Side-chain preferences of a minibinder against mannitol-specific enzyme IIA

A loop histidine sits beside a hydrophobic patch on the target, the bacterial mannitol-specific phosphotransferase enzyme IIA component. Leucine, isoleucine and alanine side chains form the patch, and a run of acidic residues borders it.

Target sequence: MAILSSETIRLGASAASKQEAIQQAGALLVASGCVAANYVDGMLKREQVISTYLGNGVAIPHGQHENMADVIRTGIAVVQFPAGVEWEPGELAYLVIGIAANADEHVGVLANLAEVIEDEAIVQQLAQTSDPSQILEQLGRAREEEAYDEERHHAGA

Starting binder sequence: SKEEDEFDSIFFKLVRILLRRMKRRLKRVEERKKKNGGDGDEEIEIERFKKLIERYKKILPLQQ

Here is the predicted structure of the unmutated complex.
């Protein structure tokens, strides 16, 4: 099952604050059916506890523990801010990745996220692209988990 | 605490992966600098990696 799709990618966005950016990422999660509307409020509150900024222009806003009931299905949303959004004093986020999750069955997706986030050049490329497939290719490579599921079905045969 | 682990564990798992990868990258750049002499780009890169490592350490609950 795809965690990221073109329906949860928004390019060319702008926001005056991280709160607005979080709301935009949350709105994609709501519109795609990943979360109930109240999850977005949880994302805003979670950000106040400890910043979700991971450096290299990336933030990963997500809900608090109390918001797990608001998660309908696992998914991520990516909002690209080419001009950046100040997430912390002097720190800009260009990719705001909203996460809806209540399971850790997507460990391979975490590795894909780490590969992108750690590579400043990849983030700069994705922050400037006008092609959503580049974001999908870099952040949506959970295809390896689907290949594992196919191997498990063959083992049953 | 199992419920906390599942919700926050995805976030903290990602941060742990990032911390390990950044430590490895820092070590490699520092070794390269020692062998060949550094330049301005390597010093900027080292400073950037050190800042990320400090950020990830502050995010993670203390283990030891």

The binder has 64 residues and two helices. On the first, F11 lies against that histidine, target H62, while L14 and L18 cover the patch and R21 and R25 reach the acidic border. The second helix contributes R48, R55 and Y56. All structures and binding outcomes described here come from computation, not from experiment. Each mutant is made from, and compared with, the best binder so far, called the current lead.

(1) Mutating E to I at position 6 and I to M at position 17 gives a design predicted to bind better, which becomes the current lead. Both sit on the first helix. Position 6 has no stable contact before or after, whereas the longer, flexible M17 keeps target L110 and adds target A114. Wider coverage of the patch may explain the gain, although neither mutation is tested alone.

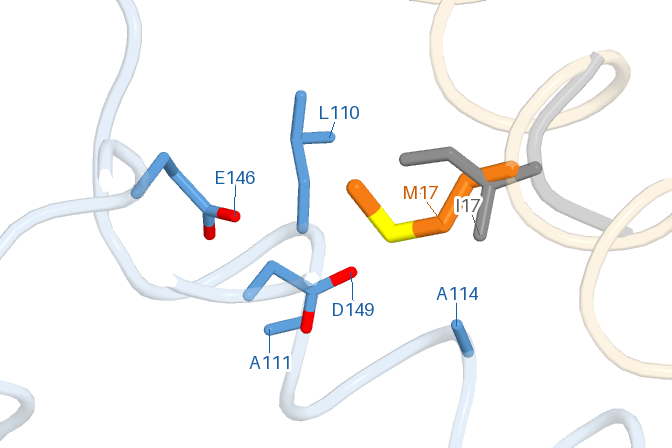
I to M at position 17, with the old side chain gray, the new one orange and target residues, including L110 and A114, blue. Only one of the repeated predictions is pictured each time, with dashes for its possible hydrogen bonds; the text goes by what most predictions agree on, which may be fewer bonds.

(2) This mutant combines D to K at position 8, R to K at positions 21 and 25, and R to Q at position 24, and is predicted to bind far worse. K8 loses the salt bridge to target R46, plausibly because both are now positive. K21 switches its bridge from target E118 to E115, and K25 keeps target E118 but loses D119. Position 24 stays off the interface.

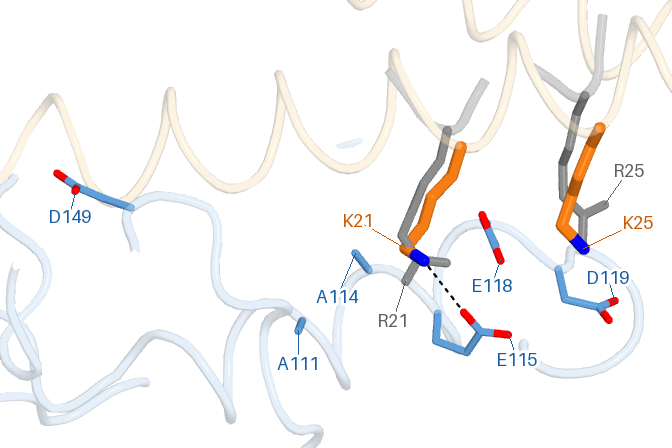
R to K at positions 21 and 25, near target E115, E118 and D119.

(3) With D to S at position 5 and F to E at position 7, predicted binding improves, and the mutant becomes the current lead. F7 rested on target M68, whereas E7 hydrogen-bonds to target Y39 and the A101 backbone and lies against H62, I99 and A100. These donors appear to suit a carboxylate, which accepts hydrogen bonds far more readily than a phenyl ring. S5, in the binder's opening loop, gains contact with target Q64 and H65 and may share the credit.

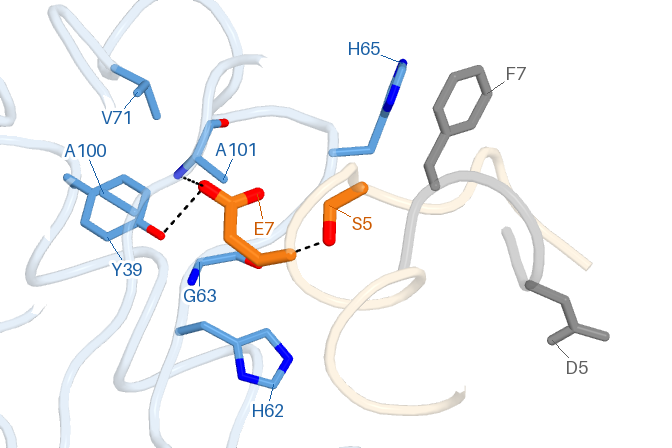
F to E at position 7 and D to S at position 5, with the old binder overlaid on the new pose, near target Y39, H62, H65 and A101.

(4) Changing I to M at position 10 and K to T at position 13 leaves predicted binding about the same, so the current lead stands. I10 only grazed the surface, while M10 settles against target I99, H106 and L110. T13 keeps target L110 but gives up the lysine's salt bridge to target D104. The gain and loss may cancel.

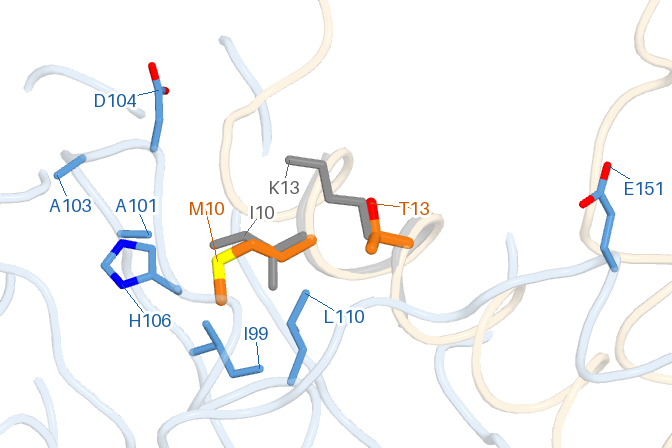
I to M at position 10 and K to T at position 13, near target I99, D104, H106 and L110.

(5) R to A at position 21, together with R to H at position 25, is predicted to bind far worse. The mutant cannot be placed reliably on the target, so its contacts are unknown. In the current lead, R21 bridges to target E118 and E146, and R25 hydrogen-bonds to the E118 backbone. Removing both long, positive side chains probably costs an anchor at the acidic border.

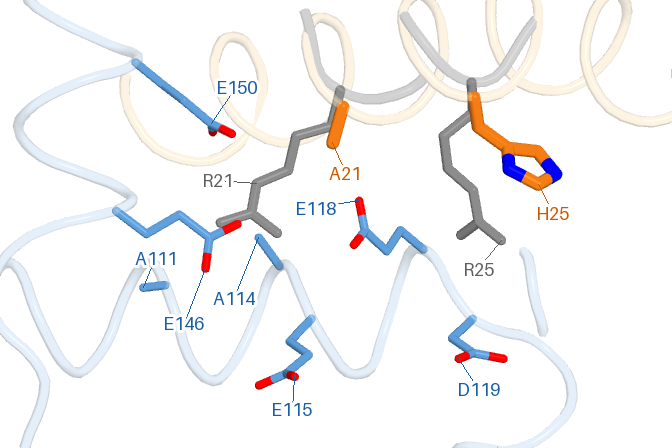
R to A at position 21 and R to H at position 25, overlaid on the earlier pose, near target E115, E118 and D119.

(6) Predicted binding worsens with R to N at position 25 and Q to E at position 63. Asparagine only brushes target E118 and seems too short to keep the backbone hydrogen bond. Position 63, on the second helix, has no lasting contact in either form. The binder shifts, and its opening loop leaves target Q64 and H65.

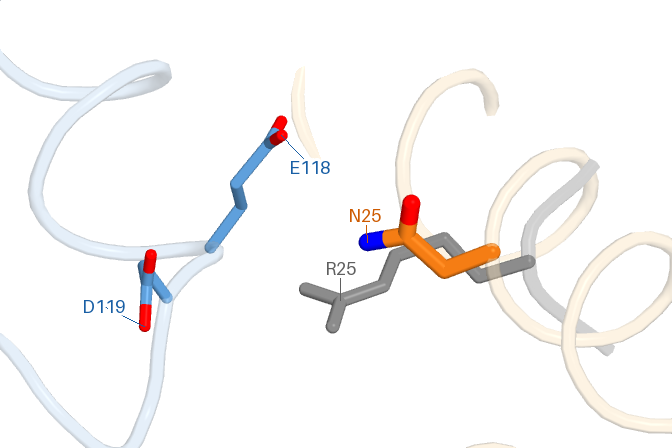
R to N at position 25, beside target E118 and D119.

(7) The mutant carrying R to N at position 16 and R to Y at position 21 is predicted to bind far worse. Position 16 remains out of steady contact. Tyrosine still lies against target A114 and E118, but the salt bridges disappear and the binder moves, suggesting that bulk cannot replace charge here.

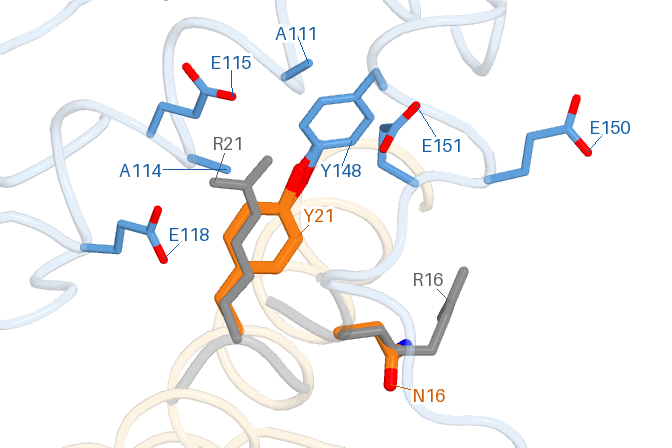
R to Y at position 21 and R to N at position 16, with target A114, E115 and E118.

(8) Pairing R to K at position 16 with L to A at position 18 makes predicted binding far worse. Again, position 16 holds no target residue. L18 spanned target L54, A114 and I117, whereas alanine reaches only I117, and the pose changes. A methyl group probably leaves the hydrophobic patch underfilled.

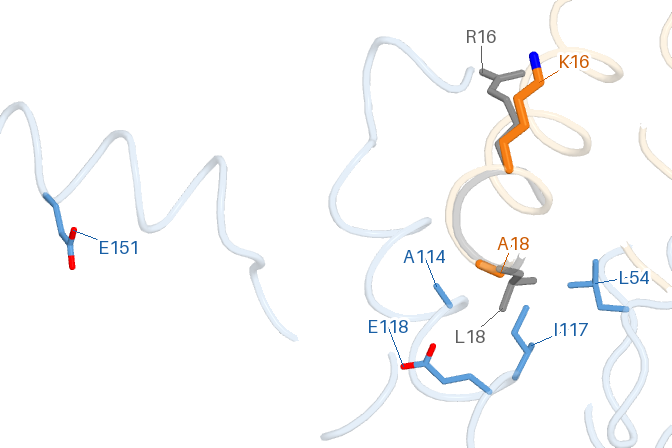
L to A at position 18 and R to K at position 16, with target L54, A114 and I117.

(9) A large drop in predicted binding follows R to I at position 21 and L to T at position 52. Like tyrosine, I21 retains contact with target A114 and E118 but cannot form salt bridges. On the second helix, the smaller T52 loses the leucine's contact with target G55. The binder shifts, and either loss could contribute.

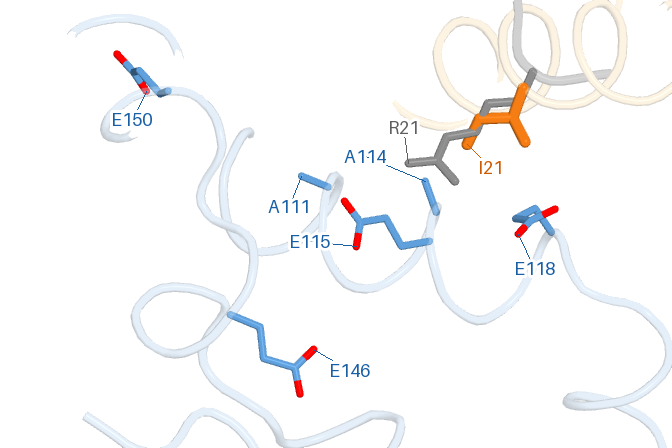
R to I at position 21, near target A114, E118 and E146.

(10) With S to H at position 5 and R to I at position 48, the binder is predicted to bind far worse. R48 formed a salt bridge from the second helix to target E120, which the uncharged isoleucine scarcely reaches. H5 only skims target H65, where serine sat against both Q64 and H65. The pose moves, perhaps because both regions loosen together.

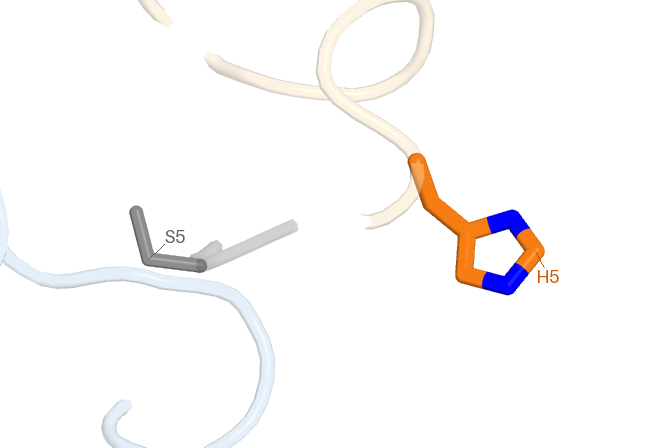
S to H at position 5, with the old binder overlaid on the new pose and no target residue close enough to draw.

(11) E to S at position 4 and L to F at position 18 yield far worse predicted binding. S4 loses a marginal contact with target H65, while F18 keeps the leucine's partners and adds target L113. These local contacts do not explain the drop. The ring may be too bulky, since binder E3, S5 and I6 also lose contacts.

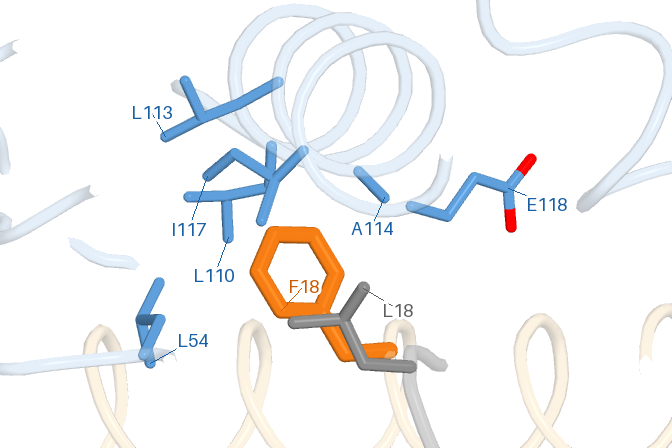
L to F at position 18, among target L54, L113, A114 and I117.

(12) Reverting M to I at position 17 while changing R to A at position 21 is predicted to make binding far worse. I17 still covers target L110 and A114, though it loses A147. A21 gives up target A114 and the salt bridges. The missing arginine is the likelier cause, given the other mutants at that position.

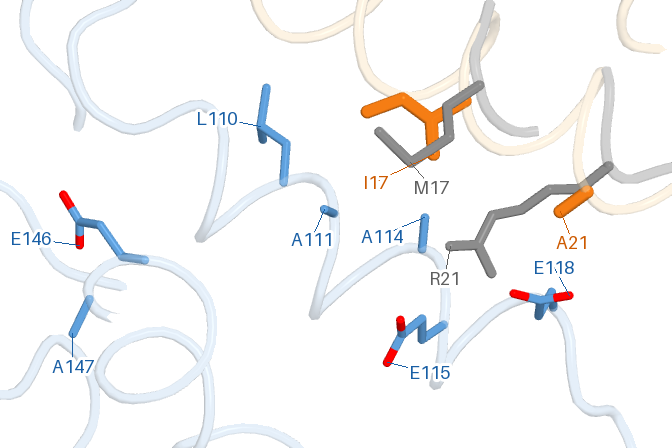
R to A at position 21 and M to I at position 17, near target L110, A114 and E118.

(13) The combination of M to S at position 22 and R to H at position 25 is predicted to bind far worse. Serine loses the methionine's packing against target E118. H25 hydrogen-bonds to that glutamate, but the arginine's bond to its backbone is gone. Shorter side chains seem to enclose this part of the target less well.

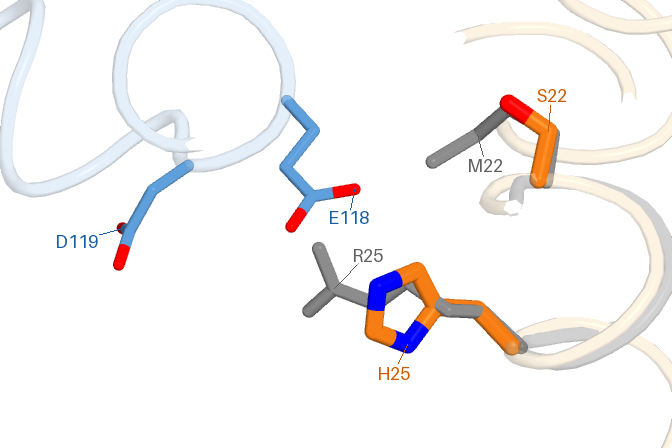
R to H at position 25 and M to S at position 22, beside target E118 and D119.

(14) Mutating E to Q at position 7 and R to H at position 55 worsens predicted binding. Q7 preserves the hydrogen bonds to target Y39 and A101, with somewhat less packing. H55 keeps the backbone bond to target Y53 but loses the salt bridges to target E88 and E91. Lost charge at either position may be responsible.

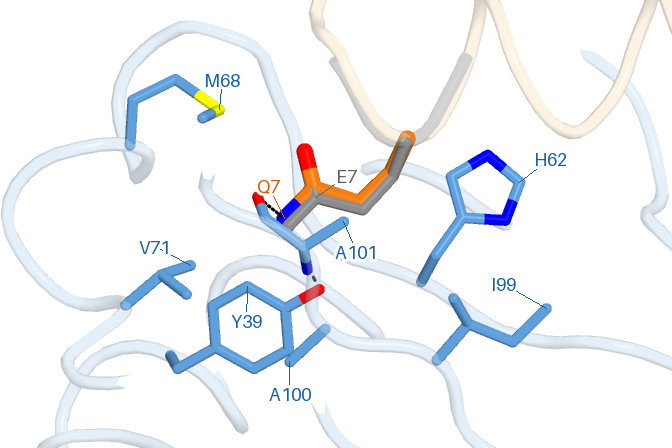
E to Q at position 7, among target Y39, H62, I99 and A101.

(15) This mutant joins E to F at position 3, I to M at position 10, K to T at position 13 and R to P at position 20. It is predicted to bind better and becomes the current lead. Where E3 touched target H65, F3 lies on target R46, V49 and I50, whose aliphatic parts suit a ring. M10 and T13 repeat their contacts from mutant 4, where together they made little difference. That points toward F3, although P20, which drops a faint contact with target E150 and could bend the helix, may also matter. Binder R25 now forms a salt bridge with target E118.

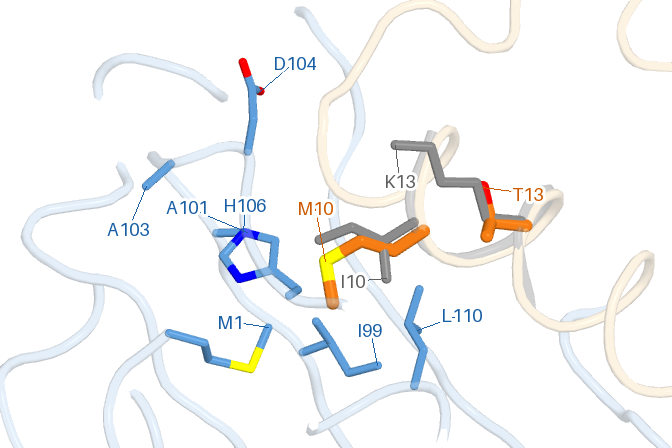
I to M at position 10 and K to T at position 13, with target I99, A103, H106 and L110.

(16) S to V at position 5 and I to Q at position 6 give a mutant predicted to bind worse. Position 5 trades target H65 for I50. I6, which has packed against the target loop around A101 since mutant 3, gives way to a polar glutamine with no stable partner. Losing that packing is a plausible cause.

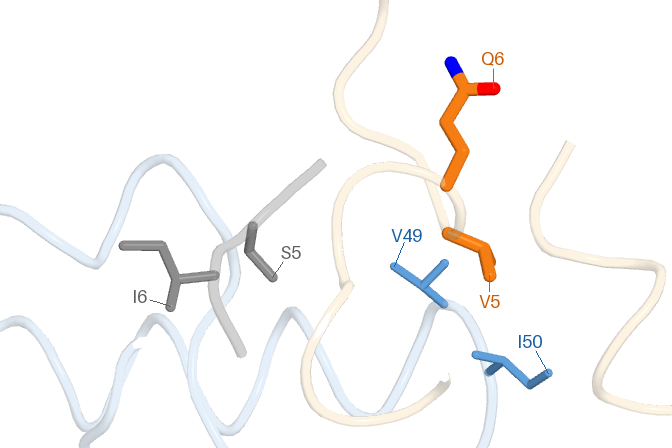
I to Q at position 6 and S to V at position 5, with the old binder overlaid on the new pose, near target V49 and I50.

(17) Predicted binding is far worse after D to Y at position 8 and R to N at position 55. D8 formed a salt bridge with target R46 and a hydrogen bond with target H62, both of which tyrosine merely grazes. N55 loses the arginine's hold on target Y53, L54 and E88. Both losses probably matter, but their shares cannot be separated.

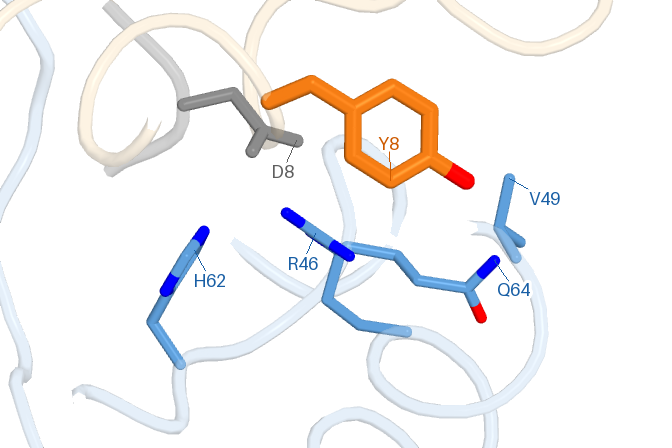
D to Y at position 8, near target R46 and H62.

The best design overall is mutant 15, which also carries the mutations of mutants 1 and 3 and is predicted to bind far better than the starting binder.

Final binder sequence: SKFESIEDSMFFTLVRMLLPRMKRRLKRVEERKKKNGGDGDEEIEIERFKKLIERYKKILPLQQ

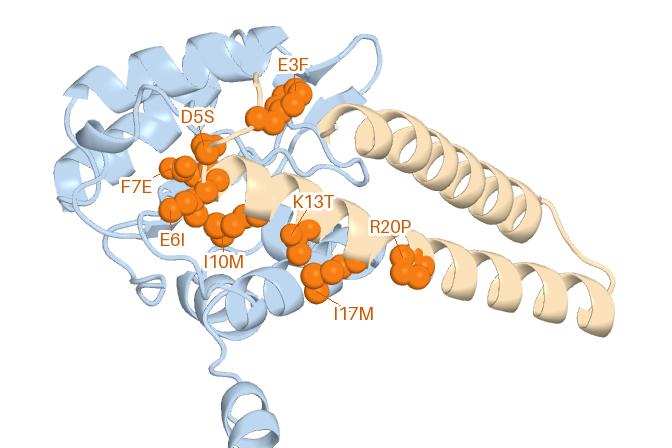
The final complex, with the target pale blue, the binder pale orange and side chains that differ from the start as orange spheres.

The predictions favor a hydrophobic helix face held between polar anchors, although every mutant changes several residues, so individual preferences remain inferences. Binder M10, F11, L14, M17 and L18 cover the patch around target L54, L110 and A114, with leucine preferred to alanine or phenylalanine at position 18. Nearer the binder's N-terminus, hydrophobic F3 and I6 rest on target loops, E7 supplies acceptors for target Y39 and the A101 backbone, and acidic D8 pairs with target R46 and H62.

Facing the target's acidic residues, the predictions favor arginine: at binder positions 21 and 25 for target E118 and D119, at 48 for target E120, and at 55 for target E88 and the Y53 backbone. Every mutant that replaces one of these is predicted to bind worse, even the one using lysine. The changes to avoid, on this evidence, are shortening or neutralizing those arginines, removing the acid at position 8, resizing L18 and making position 6 polar.